Q: What is the starting design, and how does it sit on its target?

A: It is a 69-residue helical minibinder, and the target is a LuxR-family regulatory protein from Bacteroidales, possibly just one domain of it.

Target: MAYIRLSKMEHEAAETKNLLELLSDEVRNNVISNVKEAMLAMEIERNSLTEIFPELSPSEIEIYRLVIMGKSLNEVCSILRKSESNITCQRSNIRKKLGLQSSDNLKKVLQERFNKGKNGL

Starting binder: SSRLRELLERATTLVELAEPVADYAEERRARGYSYDAAIALGFLRYLIEETPDPEDKAKIQALLDRVLR

All structures here are computed, and every effect on binding is a judgement from a predicted interface, not a measurement. The starting binder cannot be placed reliably on the target.

Q: What does L17M do in the binder's second helix?

A: It is expected to reduce affinity. Methionine is more flexible than leucine, but neither version settles on the target, so no contact explains the drop.

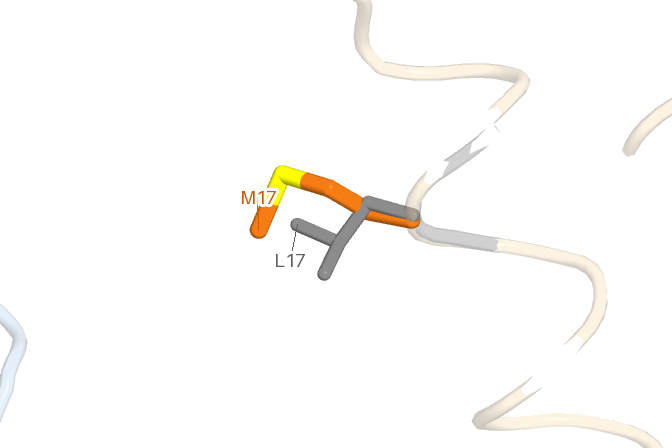
L17M, with the old binder laid onto the new pose, the old side chain gray and the new one orange; no target residue (blue in the close-ups) is near enough to draw. Here and below, any dashes link polar atoms that lie close in one sampled model; some don't hold up in repeat predictions, and the text doesn't count them.

Q: And P52E, in a binder loop?

A: This design is expected to be a weaker binder. Losing proline may loosen the loop, though that is a guess while the placement stays uncertain.

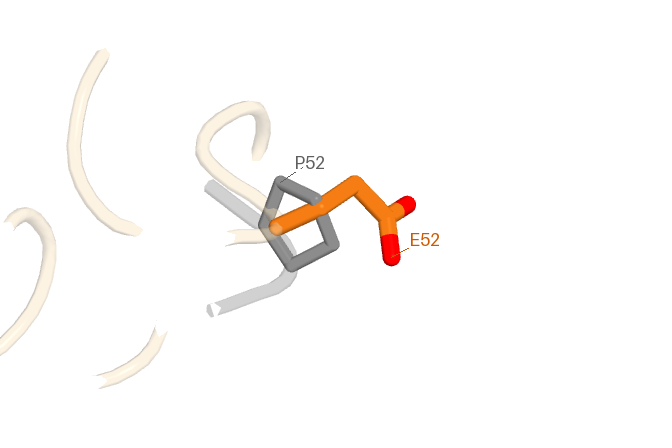
P52E, with the old binder laid onto the new pose and no target residue near enough to draw.

Q: How does L17I fare?

A: Predicted affinity is about the same. Isoleucine keeps leucine's size and hydrophobic character, and the binder still has no definite position.

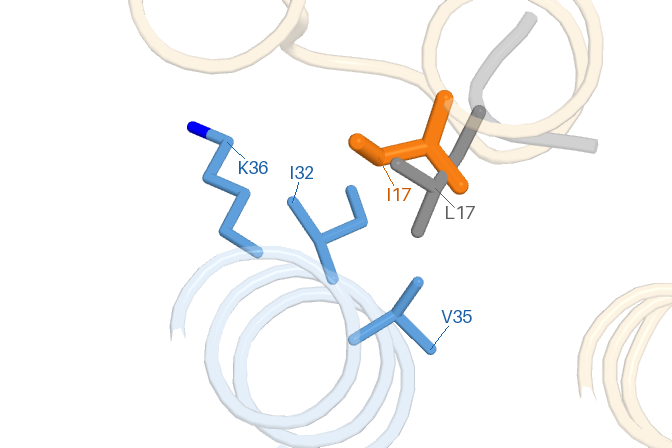
L17I with target Ile32, Val35 and Lys36.

Q: What about L8D, in the first helix?

A: Affinity is expected to fall. Aspartate replaces a hydrophobic group with a charge and suits helices poorly, but there are no dependable contacts to compare.

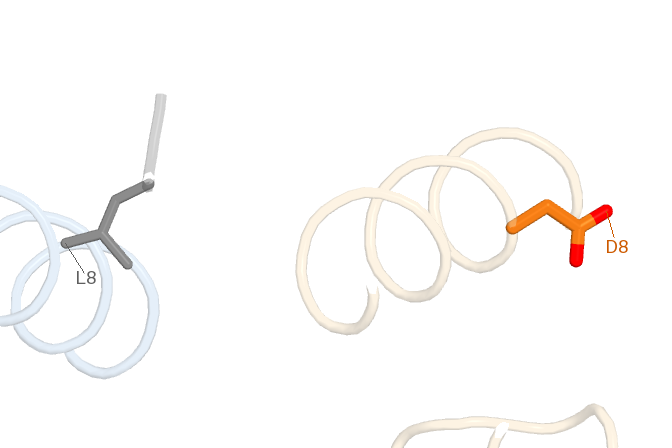
L8D, with the old binder laid onto the new pose and no target residue near enough to draw.

Q: And R5Y, in the same helix?

A: No real change in affinity is expected. Trading a positive charge for an aromatic ring leaves the pose unresolved.

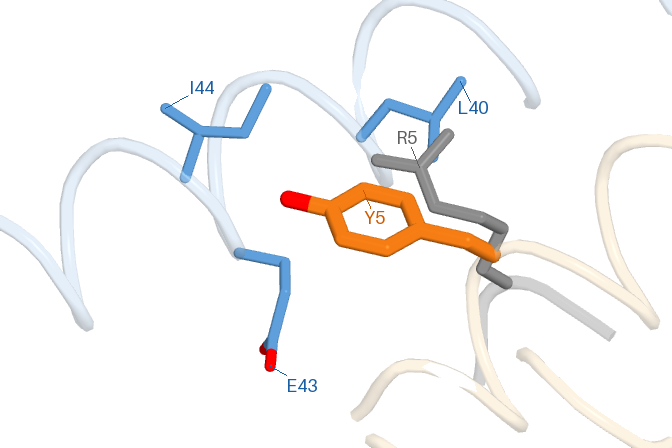
R5Y with target Leu40, Glu43 and Ile44.

Q: What does I39W do in the third helix?

A: It is expected to weaken binding. Tryptophan may be too bulky there, though the placement is too uncertain to tell.

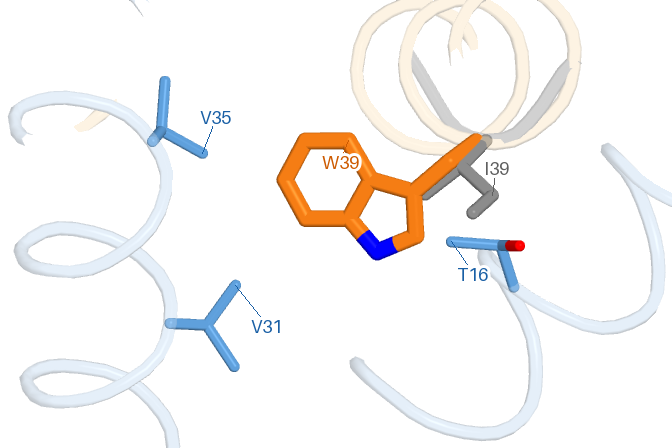
I39W, with the old binder laid onto the new pose, beside target Thr16, Val31 and Val35.

Q: How about R31D+D36Q?

A: The pair is expected to reduce affinity. It reverses a charge in the second helix and removes one in the third. The binder remains unplaced, and neither mutation can be blamed alone.

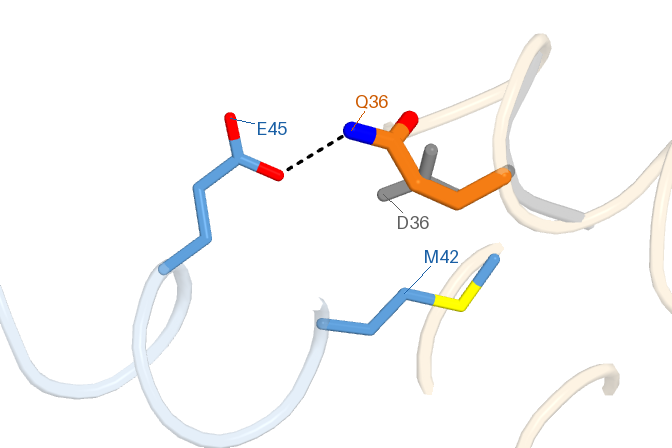
D36Q, with the old binder laid onto the new pose, beside target Met42 and Glu45.

Q: What happens with L17H?

A: A weaker binder is expected, again without a reliable pose. Of the replacements here, only isoleucine matches leucine, suggesting a preference for a branched aliphatic side chain. The starting design remains the running best.

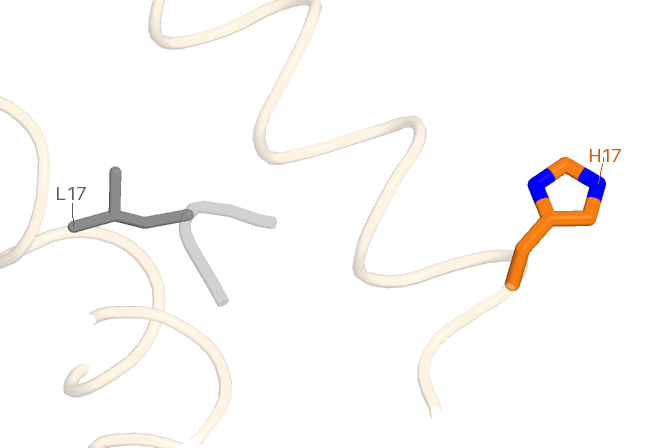
L17H, with the old binder laid onto the new pose and no target residue near enough to draw.

Q: And F43Q, in the third helix?

A: It is expected to enhance affinity, and it becomes the running best. The binder now takes a defined position, with its Gln43 against target Ala38 and Met39. The slimmer, flexible side chain may fit where the rigid ring did not, although there are no earlier contacts to confirm this.

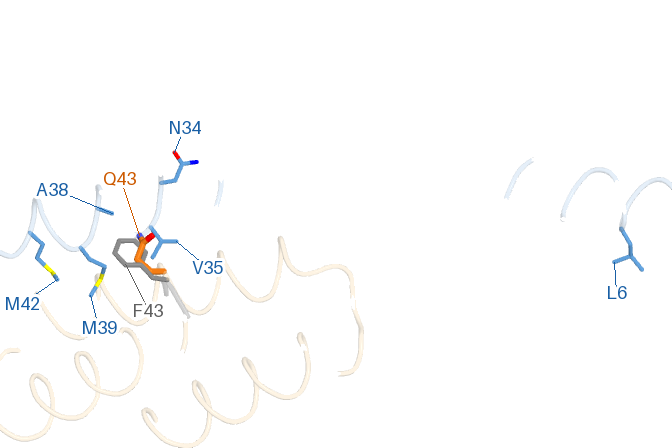
F43Q with target residues including Val35, Ala38, Met39 and Met42.

Q: What does R28Q do in the second helix?

A: This design is expected to be a much stronger binder. Binder Arg28 sits close to target Arg46, positive against positive, whereas Gln28 hydrogen-bonds to it. Turning repulsion into attraction probably drives the gain.

Elsewhere, binder Tyr24 gains a hydrogen bond to target Arg46, binder Ser2 gains one to target Glu43, and binder Leu4 meets target Leu40, while binder Gln43 leaves target Ala38. The running best is now F43Q+R28Q.

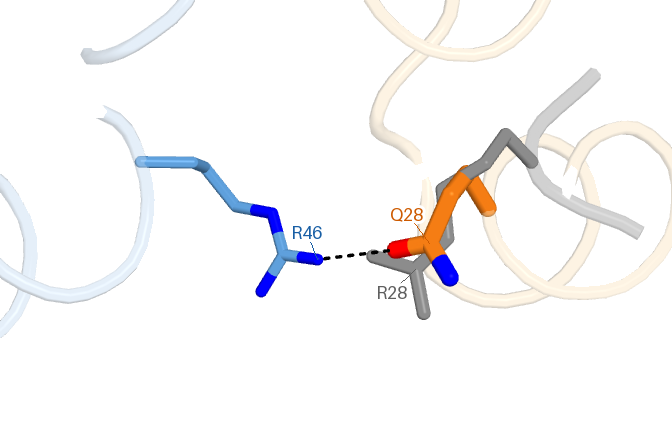
R28Q with target Arg46.

Q: How does L8Q compare with that?

A: It is expected to reduce affinity sharply. Binder Leu8 rests against target Lys36 and Leu40. Glutamine keeps the lysine contact and adds a hydrogen bond involving the backbone, but loses Leu40. Binder Leu4 also leaves target Met39 and Leu40, and binder Ser2 loses its bond to target Glu43. A hydrophobic residue here seems to anchor the first helix, which also fits the L8D result.

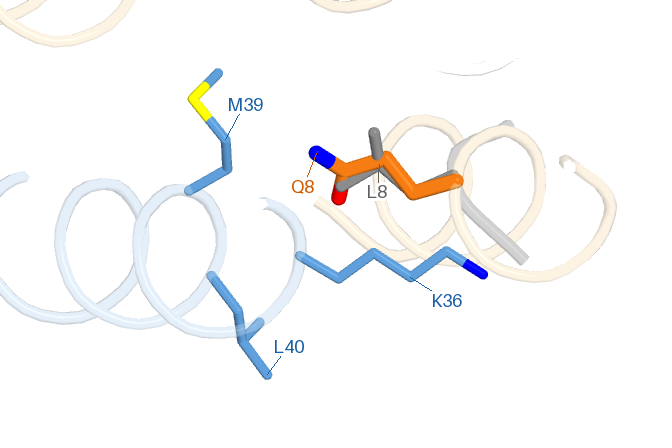
L8Q with target Lys36, Met39 and Leu40.

Q: What about L14S+L17Y?

A: A far weaker binder is expected. In the running best, binder Leu14 lies against target Arg28, Val31 and Ile32, and binder Leu17 against target Ile32, Val35 and Lys36. With both mutated, the defined pose disappears. Serine may leave a gap on this largely hydrophobic patch and tyrosine may crowd it, but their effects cannot be separated.

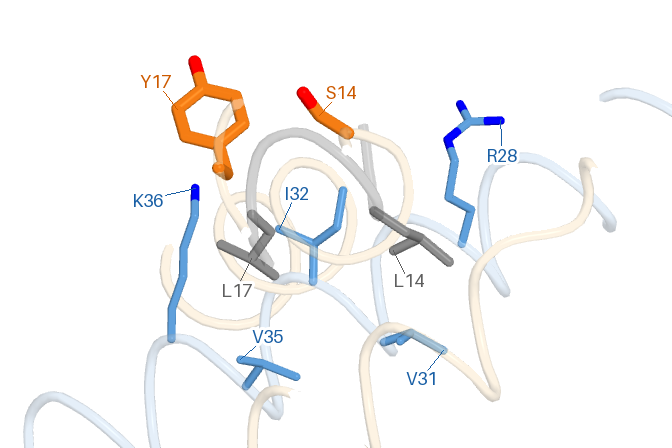
L14S+L17Y laid onto the earlier design's pose, with target Arg28, Val31, Ile32, Val35 and Lys36.

Q: And Y33F, in the loop before the third helix?

A: Affinity is expected to stay about level. Binder Tyr33 touches target Arg46, Pro58, Ile61 and Glu62, and phenylalanine keeps all but Glu62. The ring appears to matter more than the hydroxyl. The running best keeps its tyrosine.

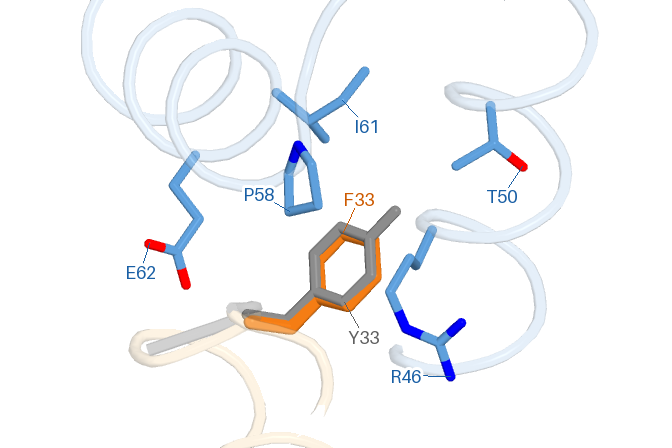
Y33F with target Arg46, Thr50, Pro58, Ile61 and Glu62.

Q: What does T13W do, just before the second helix?

A: Expected affinity drops. Binder Thr13 only grazes target Ile32, while tryptophan lies against target Arg28, and binder Leu8 picks up target Met39. These added contacts do not explain the loss.

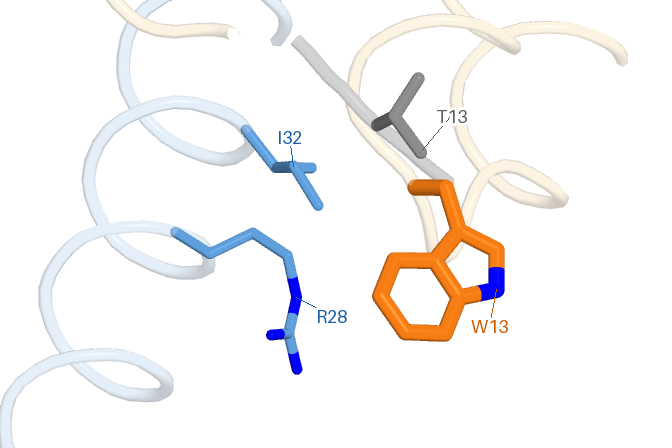
T13W with target Arg28 and Ile32.

Q: How about A40G, in the third helix?

A: It is expected to bind about as well, and is not carried forward. Binder Ala40 presses on target Met39, which glycine hardly reaches, so that methyl group seems to contribute little.

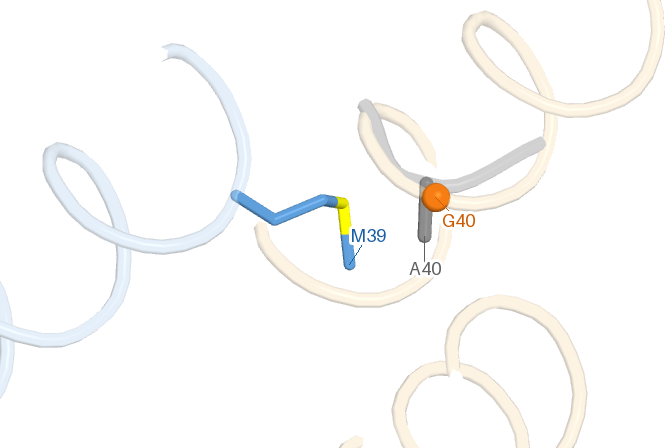
A40G with target Met39.

Q: And S2E+D36Y?

A: Together they are expected to enhance affinity greatly, giving a new running best. Binder Asp36 touches target Met42 and forms salt bridges with target Arg46 and Arg65, but sits near the like charge of target Glu62. Tyrosine gives up the salt bridges and lies against all of these residues, hydrogen-bonding to target Glu45 and, through a backbone group, to Glu62. A neutral ring with a polar tip plausibly suits this pocket of mixed charges.

In the first helix, binder Ser2's bond to target Glu43 goes, and Glu2 makes no lasting contact. Binder Tyr24 switches its hydrogen bond from target Arg46 to Glu43, binder Tyr35 reaches target Leu80, and binder Leu8 gains a backbone hydrogen bond with target Lys36, while binder Leu4 leaves target Met39. The contacts point toward Tyr36, but neither mutation appears alone, so the credit belongs to the pair.

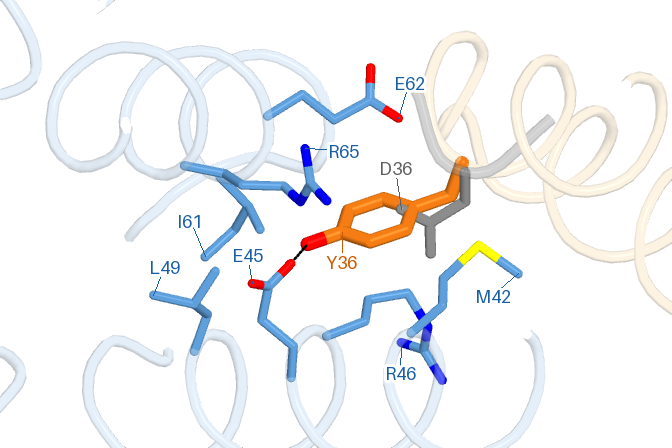
D36Y with target residues including Met42, Glu45, Arg46, Glu62 and Arg65.

Q: Which design is best overall?

A: S2E+R28Q+D36Y+F43Q, which has a confidently modelled interface and is expected to be a far stronger binder than the start.

Final binder: SERLRELLERATTLVELAEPVADYAEEQRARGYSYYAAIALGQLRYLIEETPDPEDKAKIQALLDRVLR

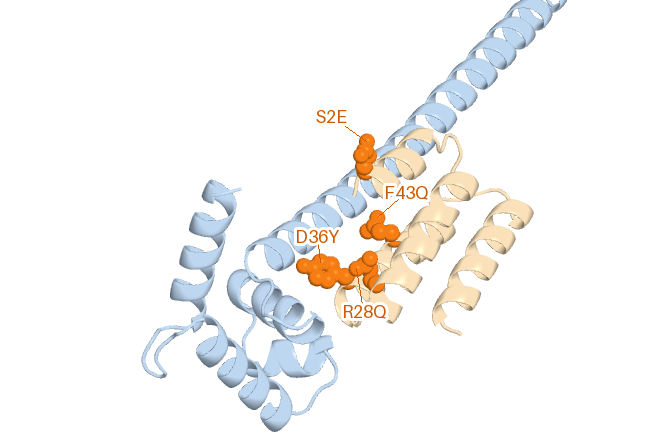
The final complex, with the target pale blue, the binder pale orange and the side chains that differ from the start as orange spheres.

Q: What does this target want from a binder?

A: The predictions favor hydrophobic cover along the target helix bearing Val31, Ile32, Val35, Met39 and Leu40. Binder Leu8, Leu14 and Leu17 supply much of it, with glutamine preferred to phenylalanine at binder position 43. The binder's Val21, Tyr24, Tyr46 and Leu47 also line this helix, though none is varied.

Around target Arg46, Glu62 and Arg65, the predictions favor neutral polar and aromatic side chains on the binder: glutamine at 28, tyrosine or phenylalanine at 33 and, judging from a paired mutation, tyrosine at 36. Binder Tyr35 extends this patch to target Leu66, Ile79 and Leu80.

They argue against arginine at binder position 28, polar residues at 8, methionine or histidine at 17, serine at 14 combined with tyrosine at 17, and tryptophan at 13 or 39.